Engineer: The target is a DUF503 domain-containing protein from Spartinivicinus: MVIQLLTLFFHLPGCRSLKEKRSRLGGLKDKFGRVTNVAITESDFHDLHQQAEWSVIIMAKDQSTVDRIIAQLELTIDQLDVLLIKITRERL

The starting nanobody, numbered sequentially along its chain, is: QVQLQESGGGLVQAGGSLRLSCAASERTSGIRAMGWFRQAPGREREFLAQIKFVNGKTYYAESVKDRTTISRDNAKNTVYLEMNNLNADDTGIYFCAAREPIVLATYTKDLYWGQGTQVTVSS

Predicted starting complex, target first:
Amino acid sequence: MVIQLLTLFFHLPGCRSLKEKRSRLGGLKDKFGRVTNVAITESDFHDLHQQAEWSVIIMAKDQSTVDRIIAQLELTIDQLDVLLIKITRERL
Amino acid sequence: QVQLQESGGGLVQAGGSLRLSCAASERTSGIRAMGWFRQAPGREREFLAQIKFVNGKTYYAESVKDRTTISRDNAKNTVYLEMNNLNADDTGIYFCAAREPIVLATYTKDLYWGQGTQVTVSS
């Protein structure tokens, strides 16, 4: 059993409202909020327009499965109007 | 490890253009995005532009989007920044940055940074 916490730090260039921020980042929650072995939420900078912190917990049988889910997460982030500028990864 | 080398900086007249290039040390399987930042003396590093490698989509800081273009040459593993209509506020050190895949992060991972290239805009 592997449990990993990802903390993802985003910059949102040109973002001018919290509504716009939620729209740019909503694809993460839409795609991963219903995945049974993934918990995902915004964890800081809630009131800032151009910064976001999201926390992701992944629980799976092995590291290979965790890494596959991380790869899917990255493909989603690649399509969003956000810049991923820092990642913290820890095994729990 | 990604190593980045910027080139193309120097002295530019106000109203002129800059064209910077950034070469990655090798075509790595992992680079997800490359971009440009700048830093004026006494100020924080400022985002300018990014290109995402998966789909070629480009992103720009609002303050420069109308006069800035980022582009990529896959054959040379190189990204370019073009900025027109320069003024004195554009003076600073211009940094290339690259992001590797999340799966390669083993602890905390920031962007990879080049050494920077100085751009000076004369009046």

Analyst: Every structure, and every gain, loss or tie described here, is a computed estimate, not a measurement.

Engineer: What does Val54Asn/Arg99Trp/Lys109Trp do to the nanobody?

Analyst: Predicted affinity is far lower. In the baseline, CDR2's Val54 rests against target Asp78, while in CDR3 Arg99 forms salt bridges with target Glu74 and Asp78, and Lys109 pairs backbones with target Ile87. The mutant has no reliable pose. Losing Arg99's charge may matter, but the mutations can't be separated.

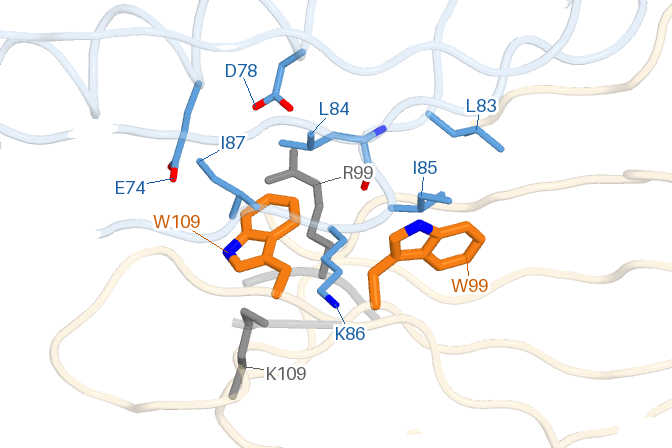
Lys109Trp and Arg99Trp near target Glu74, Asp78 and Leu83 to Ile87, with old side chains gray, new ones orange and target residues blue. The close-ups each come from a single predicted structure, whose polar contacts are dashed; only those that persist from model to model count as bonds in the text.

Engineer: And Arg32Ile, in CDR1?

Analyst: It ranks worse. Isoleucine still touches target Glu74 but cannot make arginine's salt bridges with Glu74 and Asp78. The binder's Lys57 and Tyr59 also lose their bonds to target Asp81. A greasy side chain may be a poor neighbour for these acids.

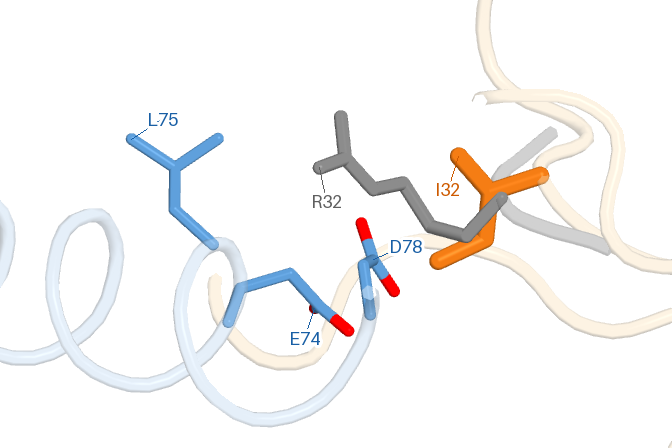
Arg32Ile beside target Glu74, Leu75 and Asp78.

Engineer: What about Tyr107Ile, in CDR3?

Analyst: Predicted affinity is about the same, so the baseline stays. Both residues hydrogen-bond to target Arg89 backbone to backbone, which needs no aromatic ring.

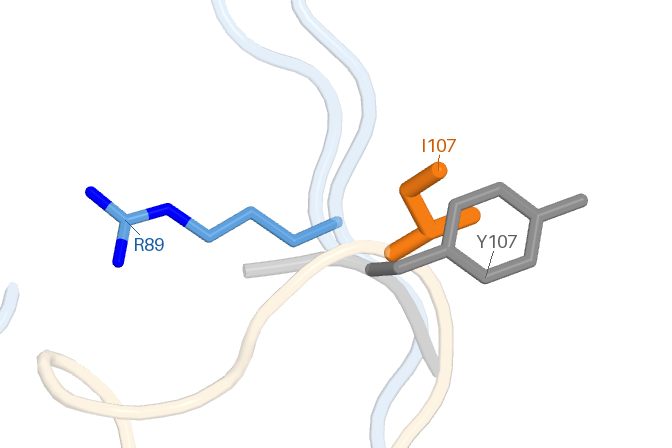
Tyr107Ile beside target Arg89.

Engineer: How does Arg99Ile fare?

Analyst: The modelled interaction gets weaker. Arginine bridges to target Glu74 and Asp78 and lies against Leu84. The shorter, uncharged isoleucine only grazes Leu84 and Ile85, apparently replacing neither the charge nor the reach.

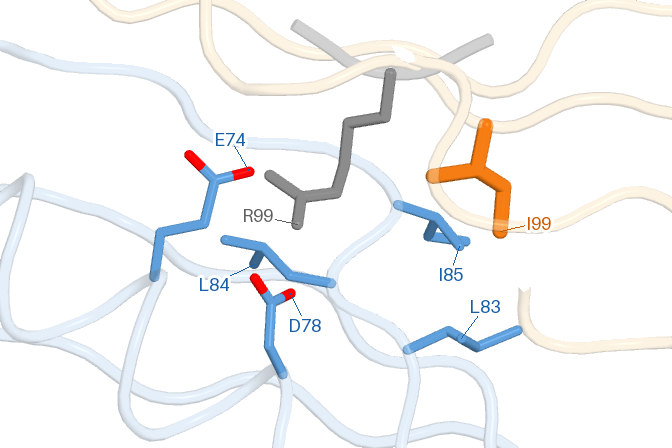
Arg99Ile with target Glu74, Asp78 and Leu83 to Ile85.

Engineer: What happens with Tyr107Gly?

Analyst: It is expected to be a stronger binder and becomes the baseline. The backbone bond to target Arg89 survives, while the binder's Arg32 loses its bridge to Glu74 and Ala105 its bond to Arg89. These contacts don't explain the gain. Perhaps glycine lets the loop bend in a way that tyrosine and isoleucine resist.

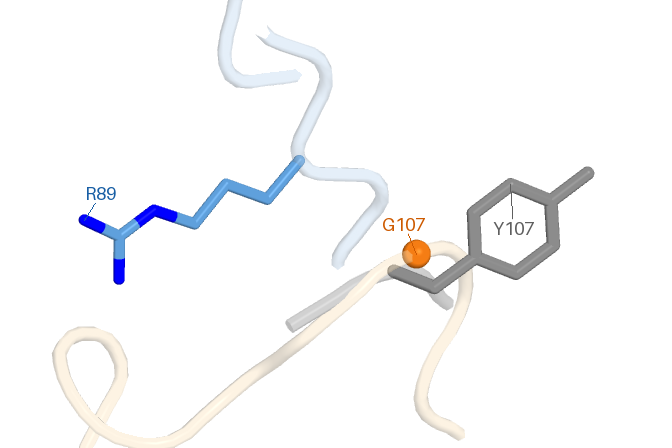
Tyr107Gly beside target Arg89.

Engineer: With Gly107 in place, what does Asp110Trp do?

Analyst: It ranks far worse. This CDR3 aspartate only brushes target Ile85 and Lys86, whereas tryptophan spreads across Leu84 to Ile87. Arg32 regains its Glu74 bridge, but framework Phe47 loses target His11 and Pro13, and the binder's Ile102 loses Leu6. The bulky ring may gain local contact by shifting the rest of the interface.

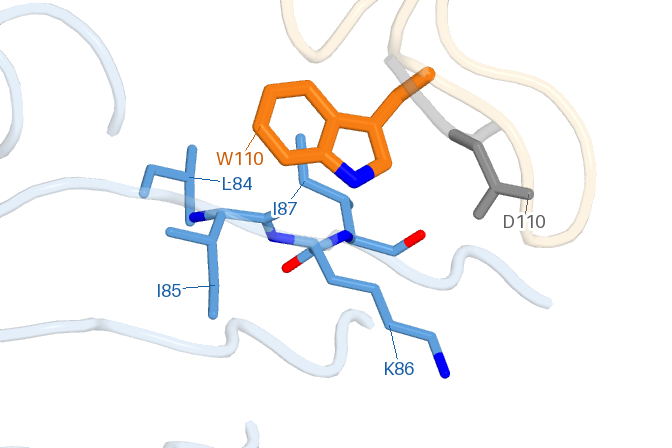
Asp110Trp against target Leu84 to Ile87, with the old binder laid onto the new pose.

Engineer: And Arg99Leu?

Analyst: Predicted affinity is lower. Leucine keeps the contact with target Leu84 but gives up the bridges to Glu74 and Asp78, and Arg32 picking up Glu74 doesn't compensate. As with isoleucine, hydrophobic contact alone seems insufficient here.

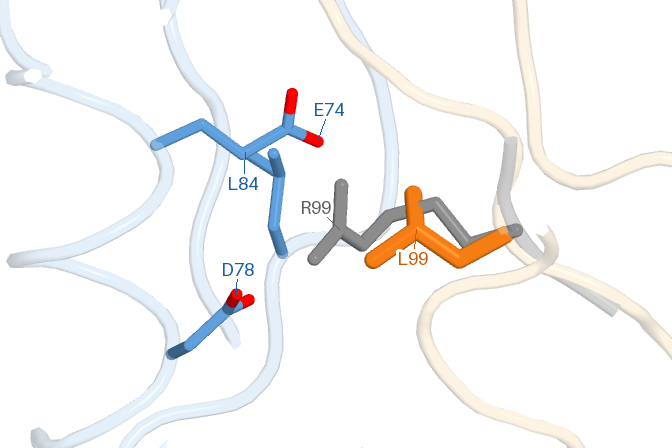
Arg99Leu with target Glu74, Asp78 and Leu84.

Engineer: What about Ile102Asp, in CDR3?

Analyst: This mutant is expected to be a weaker binder. Isoleucine nestles among target Leu6, Ile70, Glu74, Leu84 and Ile87. Aspartate keeps Ile87 and the backbone bond to Glu74, and adds a salt bridge with Arg89. However, it loses the other hydrophobic contacts and brings negative charge close to Glu74, which probably outweighs that bridge. Neighbouring Val103 also loses target Asp67 and Arg89.

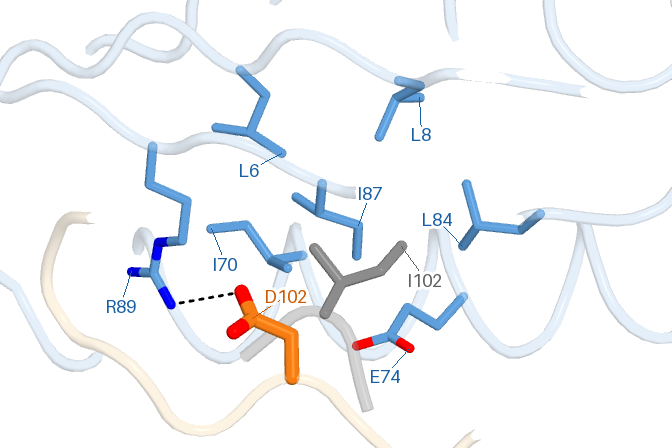
Ile102Asp among target Leu6, Leu8, Ile70, Glu74, Leu84, Ile87 and Arg89.

Engineer: How does Arg32Phe/Ile102Lys/Lys109Glu compare?

Analyst: The modelled interaction gets much weaker, and no pose is trustworthy. The mutations remove Arg32's bridge to target Asp78, put a charge in Ile102's largely hydrophobic site, and reverse the charge where Lys109 pairs with target Ile87. Any of these could contribute.

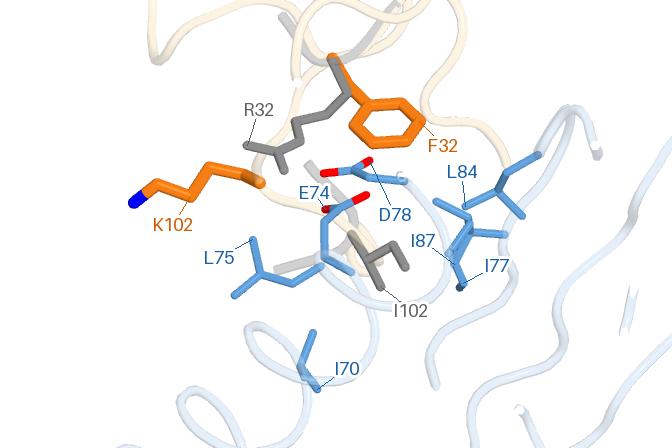
Ile102Lys and Arg32Phe, laid onto the earlier design's pose, near target Ile70, Glu74, Leu75, Ile77, Asp78, Leu84 and Ile87.

Engineer: And Arg32Tyr/Pro101Lys/Thr108Leu?

Analyst: It ranks far worse, with no dependable pose to inspect. Tyrosine cannot reproduce Arg32's bridge to target Asp78. In CDR3, Pro101 only skims target Glu74, while Thr108 touches Lys86 and makes a hydrogen bond to Thr88 that leucine's side chain cannot. No single cause is isolated.

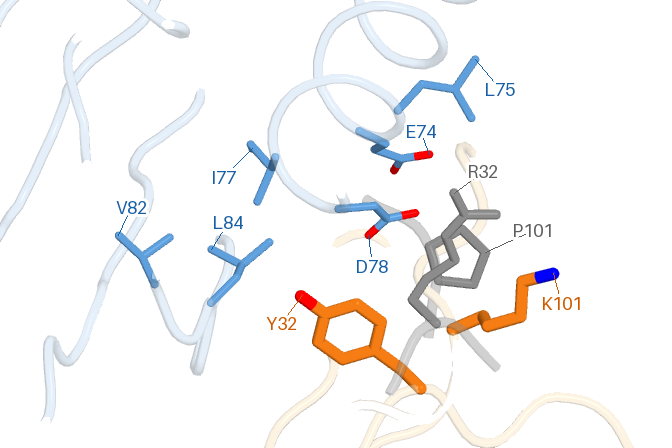
Arg32Tyr and Pro101Lys near target Glu74, Leu75, Ile77, Asp78, Val82 and Leu84.

Engineer: What does Arg99Gly do?

Analyst: Predicted affinity is much lower, and the pose becomes uncertain. Glycine has nothing to offer target Glu74, Asp78 or Leu84. Isoleucine and leucine retain some Leu84 contact, which may be why they cost less.

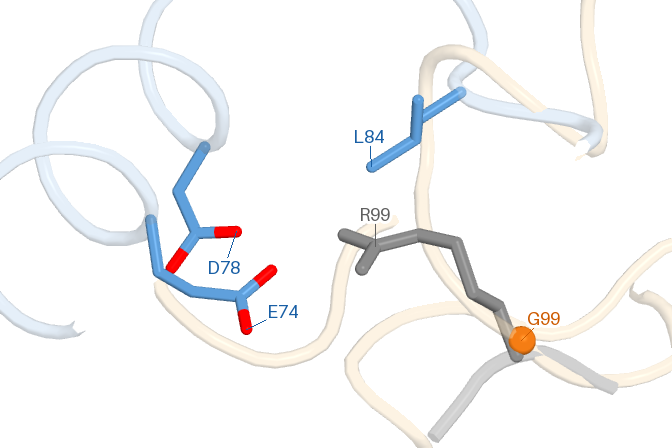
Arg99Gly, laid onto the earlier design's pose, with target Glu74, Asp78 and Leu84.

Engineer: What about Arg99Ile/Ile102Leu/Val103Ile?

Analyst: It is expected to be a far weaker binder. Ile99 touches target Leu84 but has no salt bridges. Leu102 trades target Leu6 for Leu73 and adds a backbone bond to Arg89, while Ile103 keeps Asp67 and Arg89 but loses Ile70. Arg99Ile is unfavorable alone on the earlier baseline, so it probably contributes, but each mutation's share is unknown.

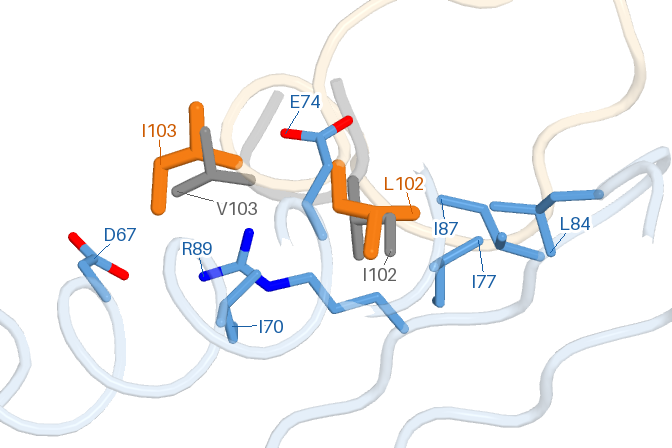
Ile102Leu and Val103Ile with target Asp67, Ile70, Glu74, Ile77, Leu84, Ile87 and Arg89.

Engineer: How does Arg32Gly fare?

Analyst: It ranks better and is carried forward. Arginine's Glu74 contact and Asp78 bridge disappear, and glycine makes no lasting contact. Elsewhere, the binder's Phe37 reaches target Leu83, Lys57 reaches Gln79 and Ile102 reaches Leu8, while Phe47 loses His11 and Lys52 loses its bonds to Ile77 and Val82. Glycine may allow a resettling that isoleucine doesn't, though the contacts give no clear explanation.

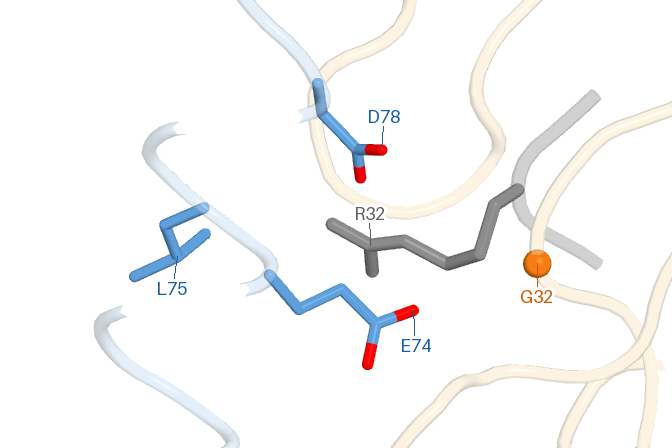
Arg32Gly beside target Glu74, Leu75 and Asp78.

Engineer: And Leu111Val, in CDR3?

Analyst: The modelled interaction gets far weaker, leaving no credible pose. Leu111 both pairs backbones with target Ile85 and leans against it. Valine is shorter and branches nearer the backbone, so it may fit poorly at this end of the paired strand.

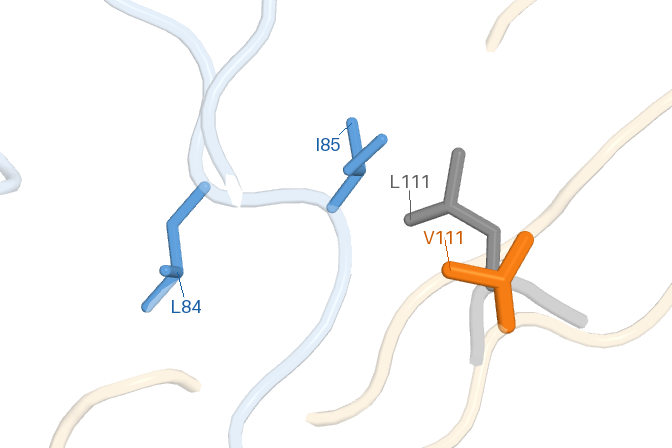
Leu111Val beside target Leu84 and Ile85.

Engineer: What does Pro101Lys do alone?

Analyst: The ranking is essentially unchanged, and proline stays. Lysine, like proline, only grazes target Glu74 and forms no salt bridge. A nearby opposite charge seems not to be enough.

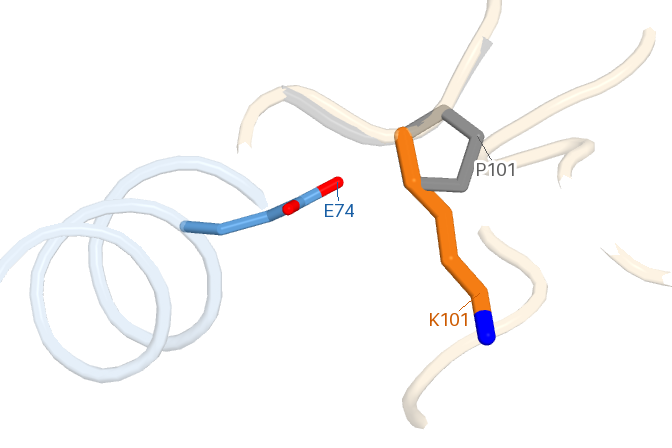
Pro101Lys beside target Glu74.

Engineer: What about Gly32Arg/Asn55Tyr/Ala105Val?

Analyst: Predicted affinity is higher, making this the baseline. Arg32 returns with bridges to target Glu74 and Asp78. In CDR2, Asn55 only brushes target Asp78 and Gln79, whereas tyrosine's broad ring lies against both and Leu75. In CDR3, Val105 keeps alanine's contact with target Ile87 and adds a backbone bond to Arg89. Lys52 regains its bonds to Ile77 and Val82, though Arg99 loses its Asp78 bridge, Ile102 loses Leu8 and Val103 loses Ile70. Broader packing may help, but the credit belongs to the combination.

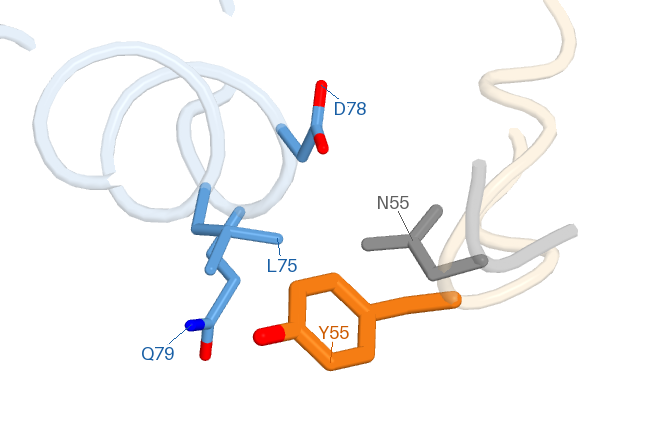
Asn55Tyr with target Leu75, Asp78 and Gln79.

Engineer: And Thr108Val?

Analyst: Predicted affinity holds about level, so threonine stays. Valine has a similar shape and touches target Thr88, but loses the hydrogen bond to it and the Lys86 contact. The hydroxyl appears dispensable.

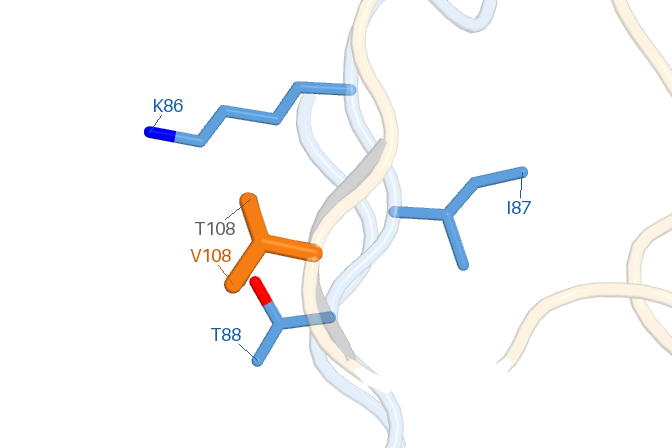
Thr108Val with target Lys86, Ile87 and Thr88.

Engineer: Which design is best overall?

Analyst: The one carrying Asn55Tyr/Ala105Val/Tyr107Gly, with Arg32 restored. It ranks far better than the start and has a confidently predicted interface: QVQLQESGGGLVQAGGSLRLSCAASERTSGIRAMGWFRQAPGREREFLAQIKFVYGKTYYAESVKDRTTISRDNAKNTVYLEMNNLNADDTGIYFCAAREPIVLVTGTKDLYWGQGTQVTVSS

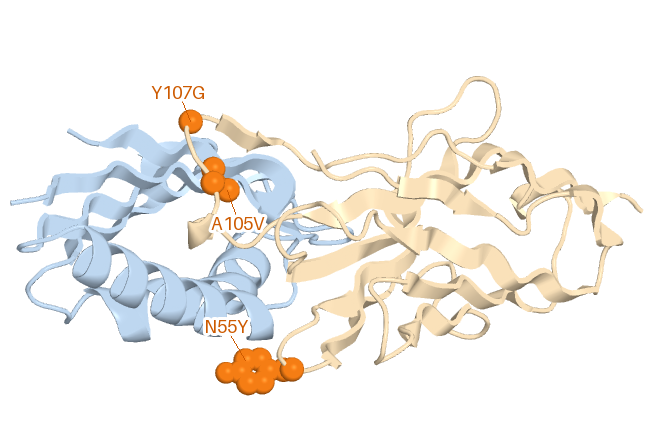
The final complex, with the target pale blue, the binder pale orange and side chains that differ from the start as orange spheres.

Engineer: What does this target want from a binder?

Analyst: The predictions favor a CDR3 that runs along the target's strand, with Gly107, Lys109 and Leu111 pairing backbones with target Arg89, Ile87 and Ile85. They prefer glycine at 107, leucine over valine at 111, and hydrophobic Ile102 in the patch around target Leu6, Ile70, Leu84 and Ile87.

Facing the acidic helix, they favor the long, positive Arg99 at target Glu74. Position 32 depends on context: glycine ranks better as a single mutation, yet arginine accompanies Tyr55 and Val105 in the best design. Tyr55 covers target Leu75, Asp78 and Gln79, Lys52 bonds to the nearby target backbone, and framework Phe37 and Phe47 meet Leu83, though none of these is tested alone.

The predictions argue against uncharged replacements at 99, isoleucine at 32, aspartate at 102 and tryptophan at 110.